Target, a pentapeptide repeat-containing protein from Lentisphaerota: MKTLTLIILLSFFAMQIYAYKEADLLRLLDTGSCPLGDLSGVDLSFRNLDGANLGMAHLEGANLTGASLRAVNLSMAYLEGANLSRSDLRDSNLRKVNFSDADLFLANLEGSNVEGAVFYNARNVNFNGTRGAVFWEIDYPEKE

Starting binder, a nanobody: EVQLVESGGGLVQAGGSLRLSCVASGIIISEETMAWYRQPPGNERDWVATISRSGAYYADSVKGRFTVSRDNAKNTLYLQMNSLEPEDTATYYCWDIFNEIWGQGTLVTVSS

Predicted complex (target, then binder):
């Protein structure tokens, strides 16, 4: 029973479009630089990625729980559905990032530039200390 | 107009040291997050180091050997490179990550 349930869950997960490229993950971990990287669905939880370059990277559905992402370049990255809970994004370039459906519970965005970023259906966003936020686009938080 | 001008590159023997400079105009460097990148011959640009208001961060390959710093009075970013290895041979660029502005680069060649 548990083995069949696990196989079914893995099969459903594999049917999602989120599939990272192993070479891109290794390049990121080795060099701190993987712009345009195919990192969808990757587990980078609790990793130290401070200063990394992830511009235009595909991180849809990635697990970034508790990651240290201080002073990173994520400009124009795709973070739809990503888990960024408890992450540290201070002093980062978040311009034009797509955070749609992302979880930002207790994420620290202080000092980051969020100009042009999309927060459609994002959860728990704290804009304190950010630059470039457009308030009228964030006036309608989801009810809990 | 924002401009970043790197200098200080050259030929150096393995084990040697070099200090790169990046003079900024059109921005206040102390208010930005600034980075050094390098492009080895025939390869893509790789991240080297970043300095922000909160601290300095380094790629694993350069930790303990390279130090990023800035002189706010001169609006200048520095990269002190010690214990240089042939693998450090590259064109080095400074980069303002908030404004997404690159300098022209300065070539560092480390001979064995």
């Amino acid at each position: 029973m548990k083995t069949l349930t696990l196989i079914i869950l893995l099969s459903f997960f594999a049917m999602q479009i989120y599939a990272y490229k192993e070479a891109d993950l290794l390049r990121l971990l080795d060099t701190g630089s993987c712009p345009l990287g195919d990192l969808s669905g990757v587990d980078l939880s609790f990793r130290n990625l401070d200063g990394a370059n992830l511009g235009m990277a595909h991180l849809e559905g990635a697990n970034l729980t508790g990651a240290s992402l201080r002073a990173v370049n994520l400009s124009m990255a795709y973070l739809e559905g990503a888990n960024l809970s408890r992450s540290d994004l201070r002093d980062s370039n978040l311009r034009k990032v797509n955070f749609s459906d992302a979880d930002l519970f207790l994420a620290n965005l202080e000092g980051s530039n969020v100009e042009g970023a999309v927060f459609y259906n994002a959860r728990n966003v704290n804009f304190n200390g950010t630059r470039g936020a457009v308030f009228w686009e964030i006036d309608y938080p989801e009810k809990e | 107009e924002v401009q970043l001008v790197e200098s200080g590159g050259g030929l150096v023997q393995a084990g040697g040291s070099l200090r790169l400079s990046c003079v900024a105009s059109g921005i206040i460097i102390s208010e930005e997050t600034m980075a050094w990148y390098r492009q080895p011959p025939g390869n893509e640009r790789d991240w080297v180091a970043t300095i922000s208001r909160s601290g300095a961060y380094y790629a694993d390959s350069v930790k303990g050997r390279f130090t990023v710093s800035r002189d706010n009075a001169k609006n200048t970013l520095y990269l002190q490179m010690n214990s240089l290895e042939p693998e450090d041979t590259a064109t080095y660029y400074c980069w303002d990550i908030f404004n997404e502005i690159w300098g022209q680069g300065t070539l560092v060649t480390v001979s064995s």

The site lies across the target's loops. The binder's CDR2 meets target R70 and D91, CDR3 gathers around target N93, and framework W47 rests against target D50 and G51. Numbering is sequential along each chain, with no antibody scheme. All structures and outcomes here are predictions, and real binding may differ.

## Mutant 1

What do T33->V in CDR1 and R53->K in CDR2 do together?

Result: The mutant outperforms the start in silico and becomes the current lead. T33 touches target A71 and hydrogen-bonds to the target's D91 backbone, whereas V33 packs against D91. Neither residue at binder position 53 makes a steady contact, and binder Y57 gains a hydrogen bond to D91. Neither mutation can take sole credit.

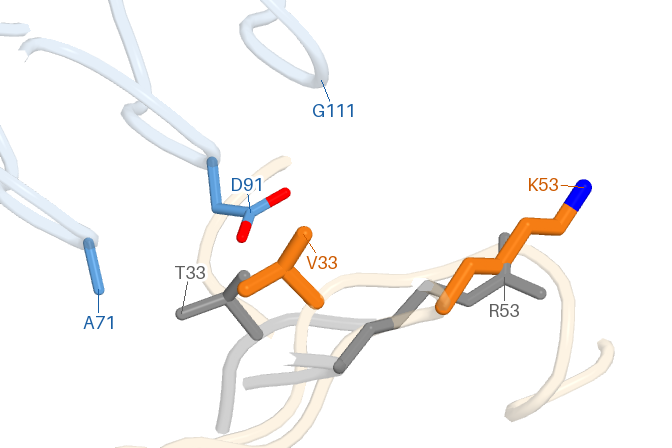
T33->V and R53->K near target A71, D91 and G111, with old side chains gray, new ones orange and target residues blue. The close-ups each come from a single predicted structure, whose polar contacts are dashed; a bond that most other predictions lack is treated as absent in the text.

## Mutant 2

How does E31->K in CDR1 fare alongside Y57->V in CDR2?

Result: The modelled interaction gets much weaker. In the current lead, the backbone of E31 hydrogen-bonds to target R131, while Y57 lies against target R70 and A71 and bonds to D91. The mutant has no reliable placement, and the two effects cannot be separated.

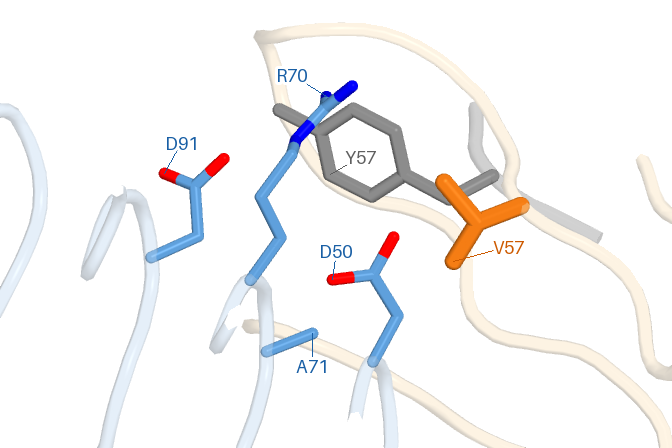
Y57->V beside target D50, R70, A71 and D91.

## Mutant 3

What follows from F98->V in CDR3?

Result: This mutant underperforms badly in silico. The F98 ring spans target N93, S112, N113 and R131, and with valine no convincing complex forms. Valine is probably too short to cover that patch.

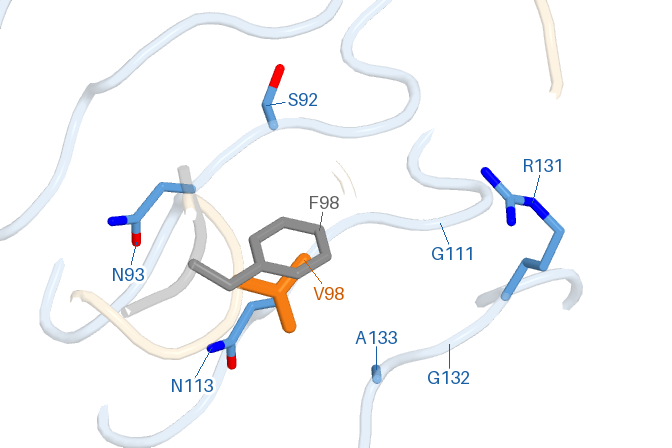
F98->V among target S92, N93, N113 and R131.

## Mutant 4

And next door, what about I97->G?

Result: A far weaker modelled interaction follows, with the binder's position uncertain. I97 packs against target A71 and N93, and its backbone bonds to N93. Glycine removes the packing side chain and may leave the loop too flexible to hold that bond.

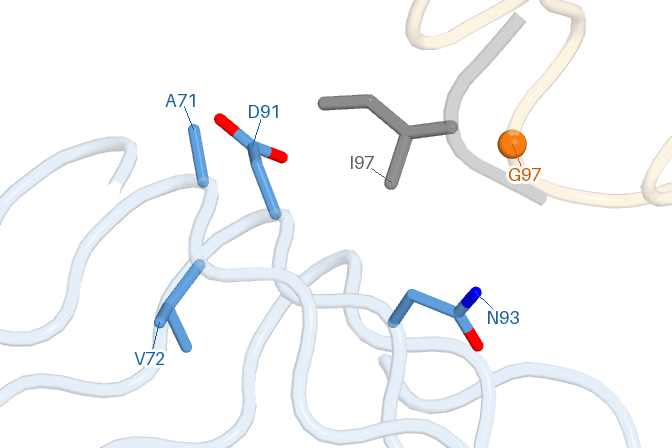
I97->G near target A71, V72, D91 and N93.

## Mutant 5

How does CDR3 respond to E100->T?

Result: In silico, the mutant falls far below the current lead. E100 hydrogen-bonds to target S75 and N93, while the threonine version has no dependable pose. A shorter, uncharged side chain plausibly cannot reach those partners.

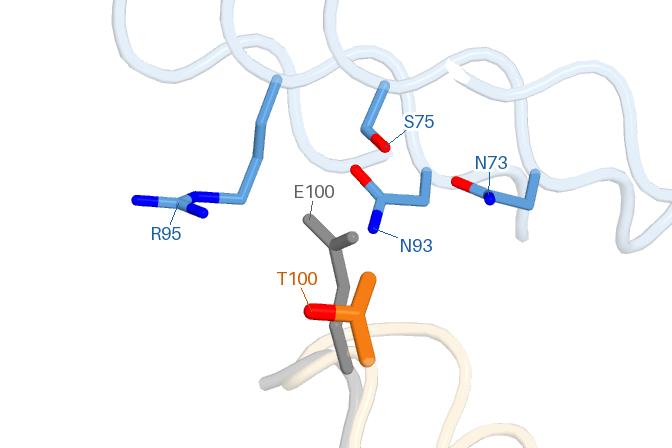
E100->T with target N73, S75, N93 and R95.

## Mutant 6

What happens with two leucines, Y57->L and I97->L?

Result: The modelled interaction gets much stronger, and both mutations carry forward. L57 keeps tyrosine's contact with target R70 but gives up A71 and D91. L97 retains isoleucine's contacts and adds target V72, N73 and S92. Leucine branches farther from the backbone, which may suit this surface, although the pair leaves the credit unassigned.

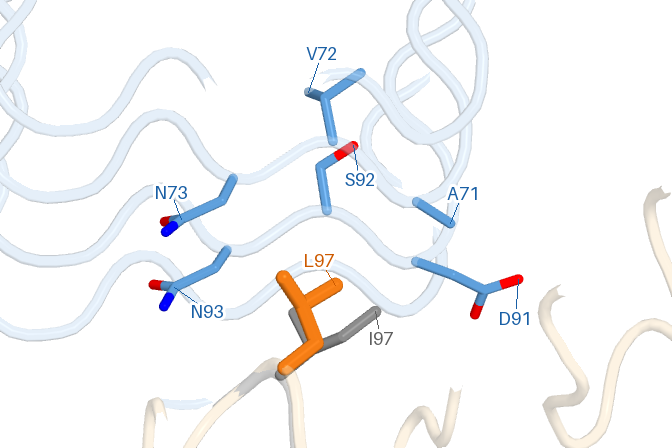
I97->L among target A71, V72, N73, S92 and N93.

## Mutant 7

What comes of two positive charges, E31->K and, in CDR2, S52->R?

Result: The pair underperforms by a wide margin in silico, with no clear docking arrangement. In the current lead, S52 touches and hydrogen-bonds to target D91, and the E31 backbone bonds to target R131. Arginine may crowd D91 despite its complementary charge, or lysine may repel R131.

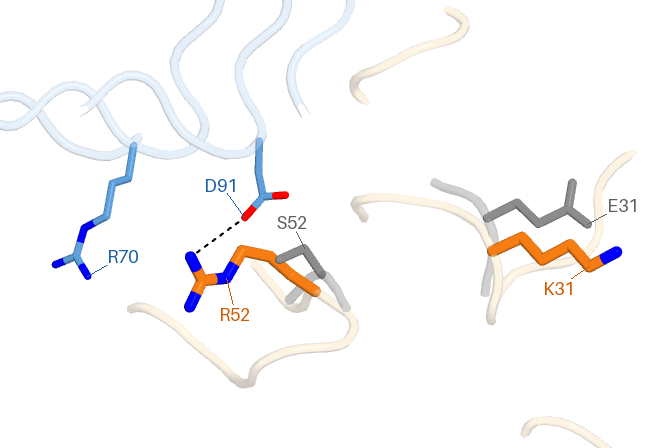
S52->R and E31->K with target R70 and D91.

## Mutant 8

Suppose CDR1 and CDR3 trade side chains, through V33->F and F98->V?

Result: The modelled interaction weakens sharply. V33 sits against target D91, and F98 covers target D91, N93, N113 and R131. The mutant cannot be placed with any certainty. Since F98->V is already costly alone, this says little about a ring at binder position 33.

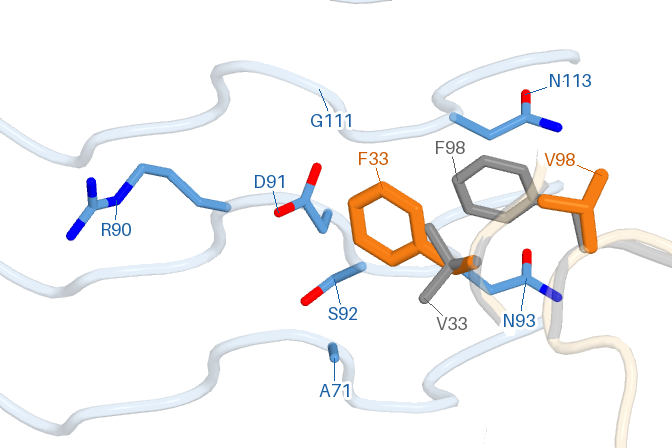
F98->V and V33->F, laid onto the earlier design's pose, near target A71, D91, N93 and N113.

## Mutant 9

Where does E31->K combined with F98->D leave the design?

Result: It greatly underperforms in silico. No trustworthy pose preserves the E31 backbone bond to target R131 or the packing F98 provides. Aspartate could in principle pair with R131, but it lacks the ring's broad surface. Either mutation may be responsible.

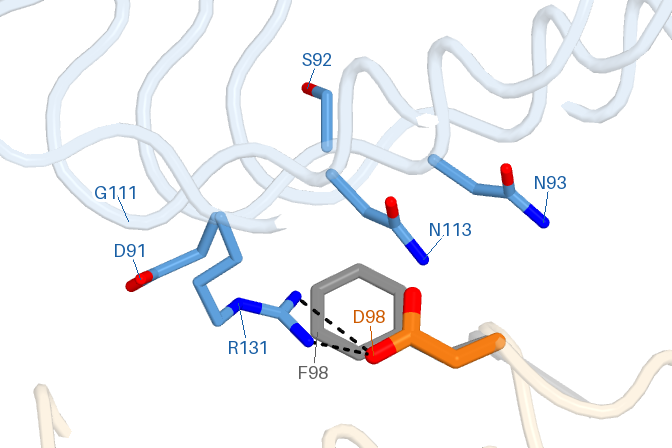
F98->D beside target D91, N93, N113 and R131.

## Mutant 10

What does removing a side chain with S52->G do?

Result: The modelled interaction strengthens, making this the current lead. Serine's hydrogen bond to target D91 disappears, and glycine only grazes that residue. However, the backbone of binder K53 now bonds to D91, and binder S54 bonds to target R70, while binder Y37 loses its bond to target G51. Glycine may let CDR2 settle more favorably.

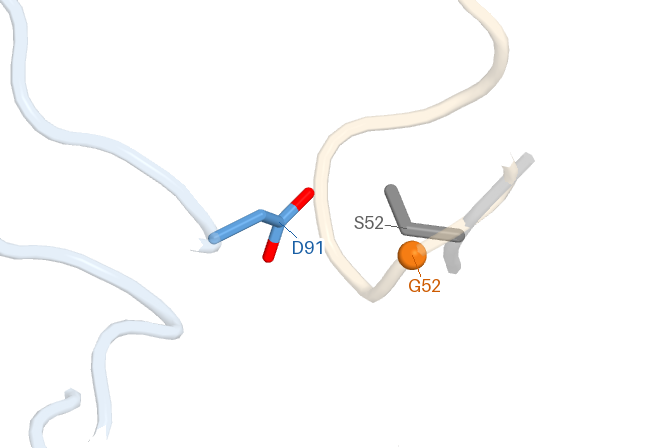
S52->G next to target D91.

## Mutant 11

With G52 in place, how does F98->V fare?

Result: Again the mutant heavily underperforms in silico. Phenylalanine's contacts with target N93, S112, N113 and R131 give way to an unresolved pose, suggesting that the ring still matters in this background.

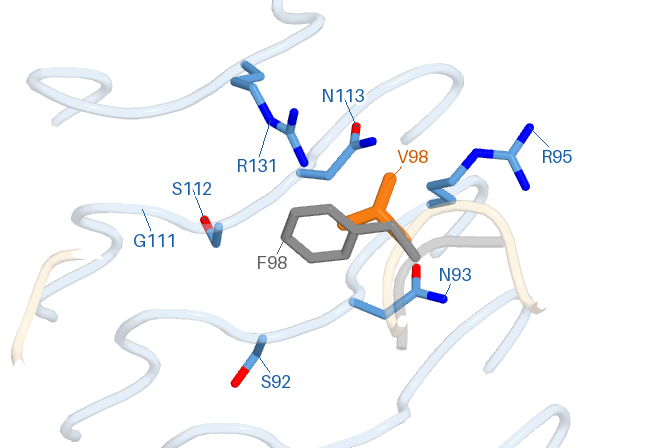
F98->V with target N93, S112, N113 and R131.

## Mutant 12

What is the effect of T50->L in CDR2?

Result: The modelled interaction becomes far weaker. Both side chains touch target A71. Binder S54 loses a hydrogen bond to target R70 and binder L97 loses target V72, while binder L57 gains target D50. Leucine's bulk may displace its neighbors, but these shifts do not fully explain so large a drop.

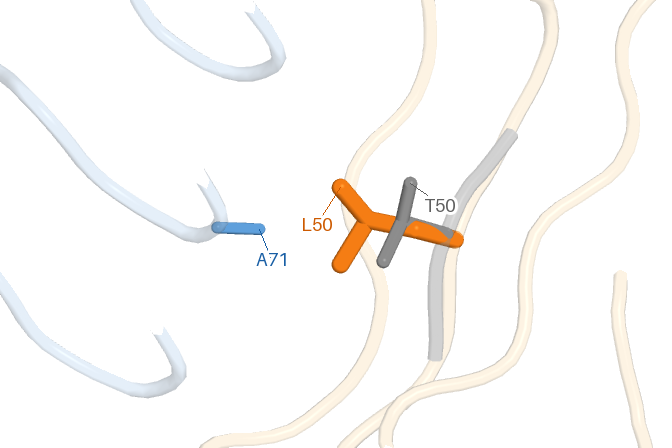
T50->L beside target A71.

## Mutant 13

What if L57->Y accompanies F98->V?

Result: The combination underperforms the current lead in silico. Of the ring's target partners, V98 keeps only N113. Y57 holds target R70 and adds A71 and D91, while binder S54 loses hydrogen bonds to R70 and D91. The decline is milder than with F98->V alone, so tyrosine may partly compensate here.

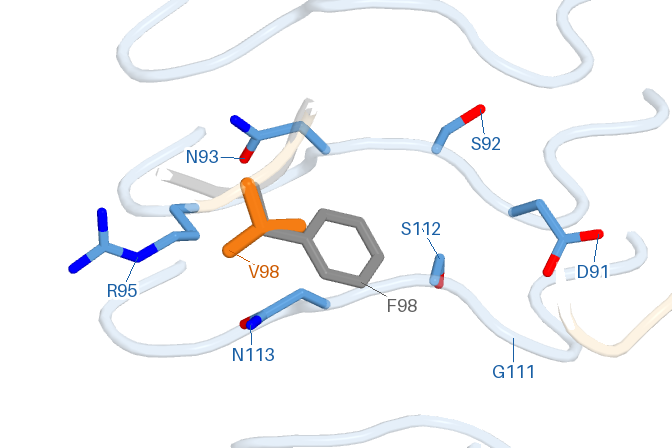
F98->V near target D91, N93, S112 and N113.

## Mutant 14

How does G52->K play out beside the target's acidic D91?

Result: The modelled interaction is much weaker. Glycine just brushes D91, and with lysine the binder finds no settled position. Lack of room probably outweighs any charge attraction.

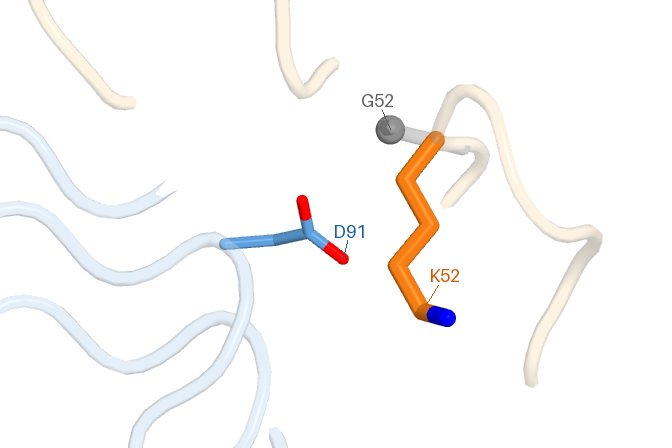
G52->K next to target D91.

## Mutant 15

What does shortening a side chain with L57->V bring?

Result: It outperforms the current lead in silico and replaces it. Valine packs against target R70 as leucine does, and binder S54 loses side-chain hydrogen bonds to target R70 and D91, so the contacts do not explain the gain. The outcome casts suspicion on E31->K in mutant 2, though the background differs.

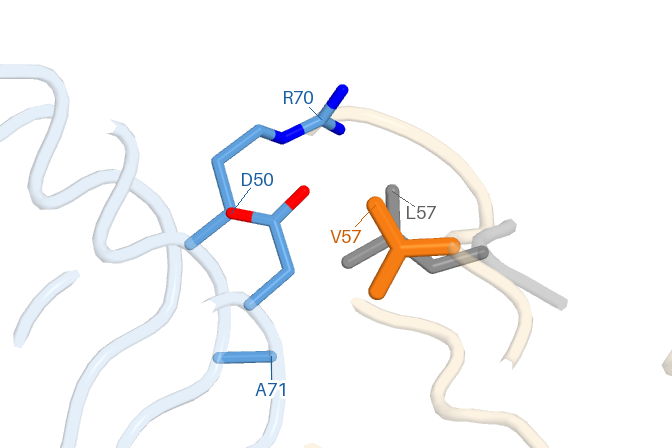
L57->V with target D50, R70 and A71.

## Mutant 16

What happens when G52->S and K53->R restore two starting residues?

Result: The modelled interaction weakens greatly. S52 regains its hydrogen bond to target D91, but R53 lacks the backbone bond K53 makes there and sits near the like-charged target R131. Binder E32 loses its salt bridge to R131, and binder S54 loses its packing against target R90. Repulsion and a shifted loop may both contribute.

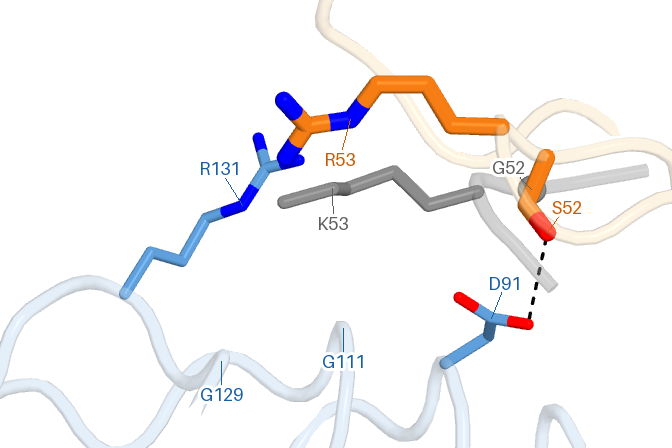
K53->R and G52->S near target D91, G111, G129 and R131.

## The design and its site

The best design is mutant 15, which far outperforms the start in silico and has a confidently predicted interface. It carries T33->V, S52->G, R53->K, Y57->V and I97->L.

Its sequence: EVQLVESGGGLVQAGGSLRLSCVASGIIISEEVMAWYRQPPGNERDWVATIGKSGAVYADSVKGRFTVSRDNAKNTLYLQMNSLEPEDTATYYCWDLFNEIWGQGTLVTVSS

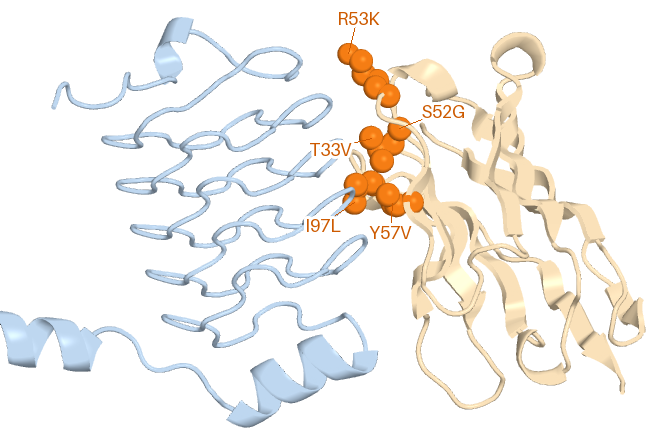
The whole complex, with the target pale blue, the binder pale orange and side chains that differ from the start as orange spheres.

In the binder's CDR3, the predictions favor leucine at 97 against target A71 to N73, S92 and N93, a phenylalanine ring at 98 reaching target N113 and R131, and glutamate at 100 hydrogen-bonding to target N73 and S75.

In CDR2 they favor compact residues: threonine at 50 against target A71, valine at 57 against target R70, and glycine at 52, with the neighboring backbone bonding to target D91. From CDR1, V33 packs against D91, while E32 and the backbone of E31 hold target R131.

The predictions argue against shrinking binder positions 97, 98 or 100 and against adding bulk at 50 or 52. Lysine at 31 and arginine at 53, near target R131, also look best avoided, though that evidence comes only from paired mutations.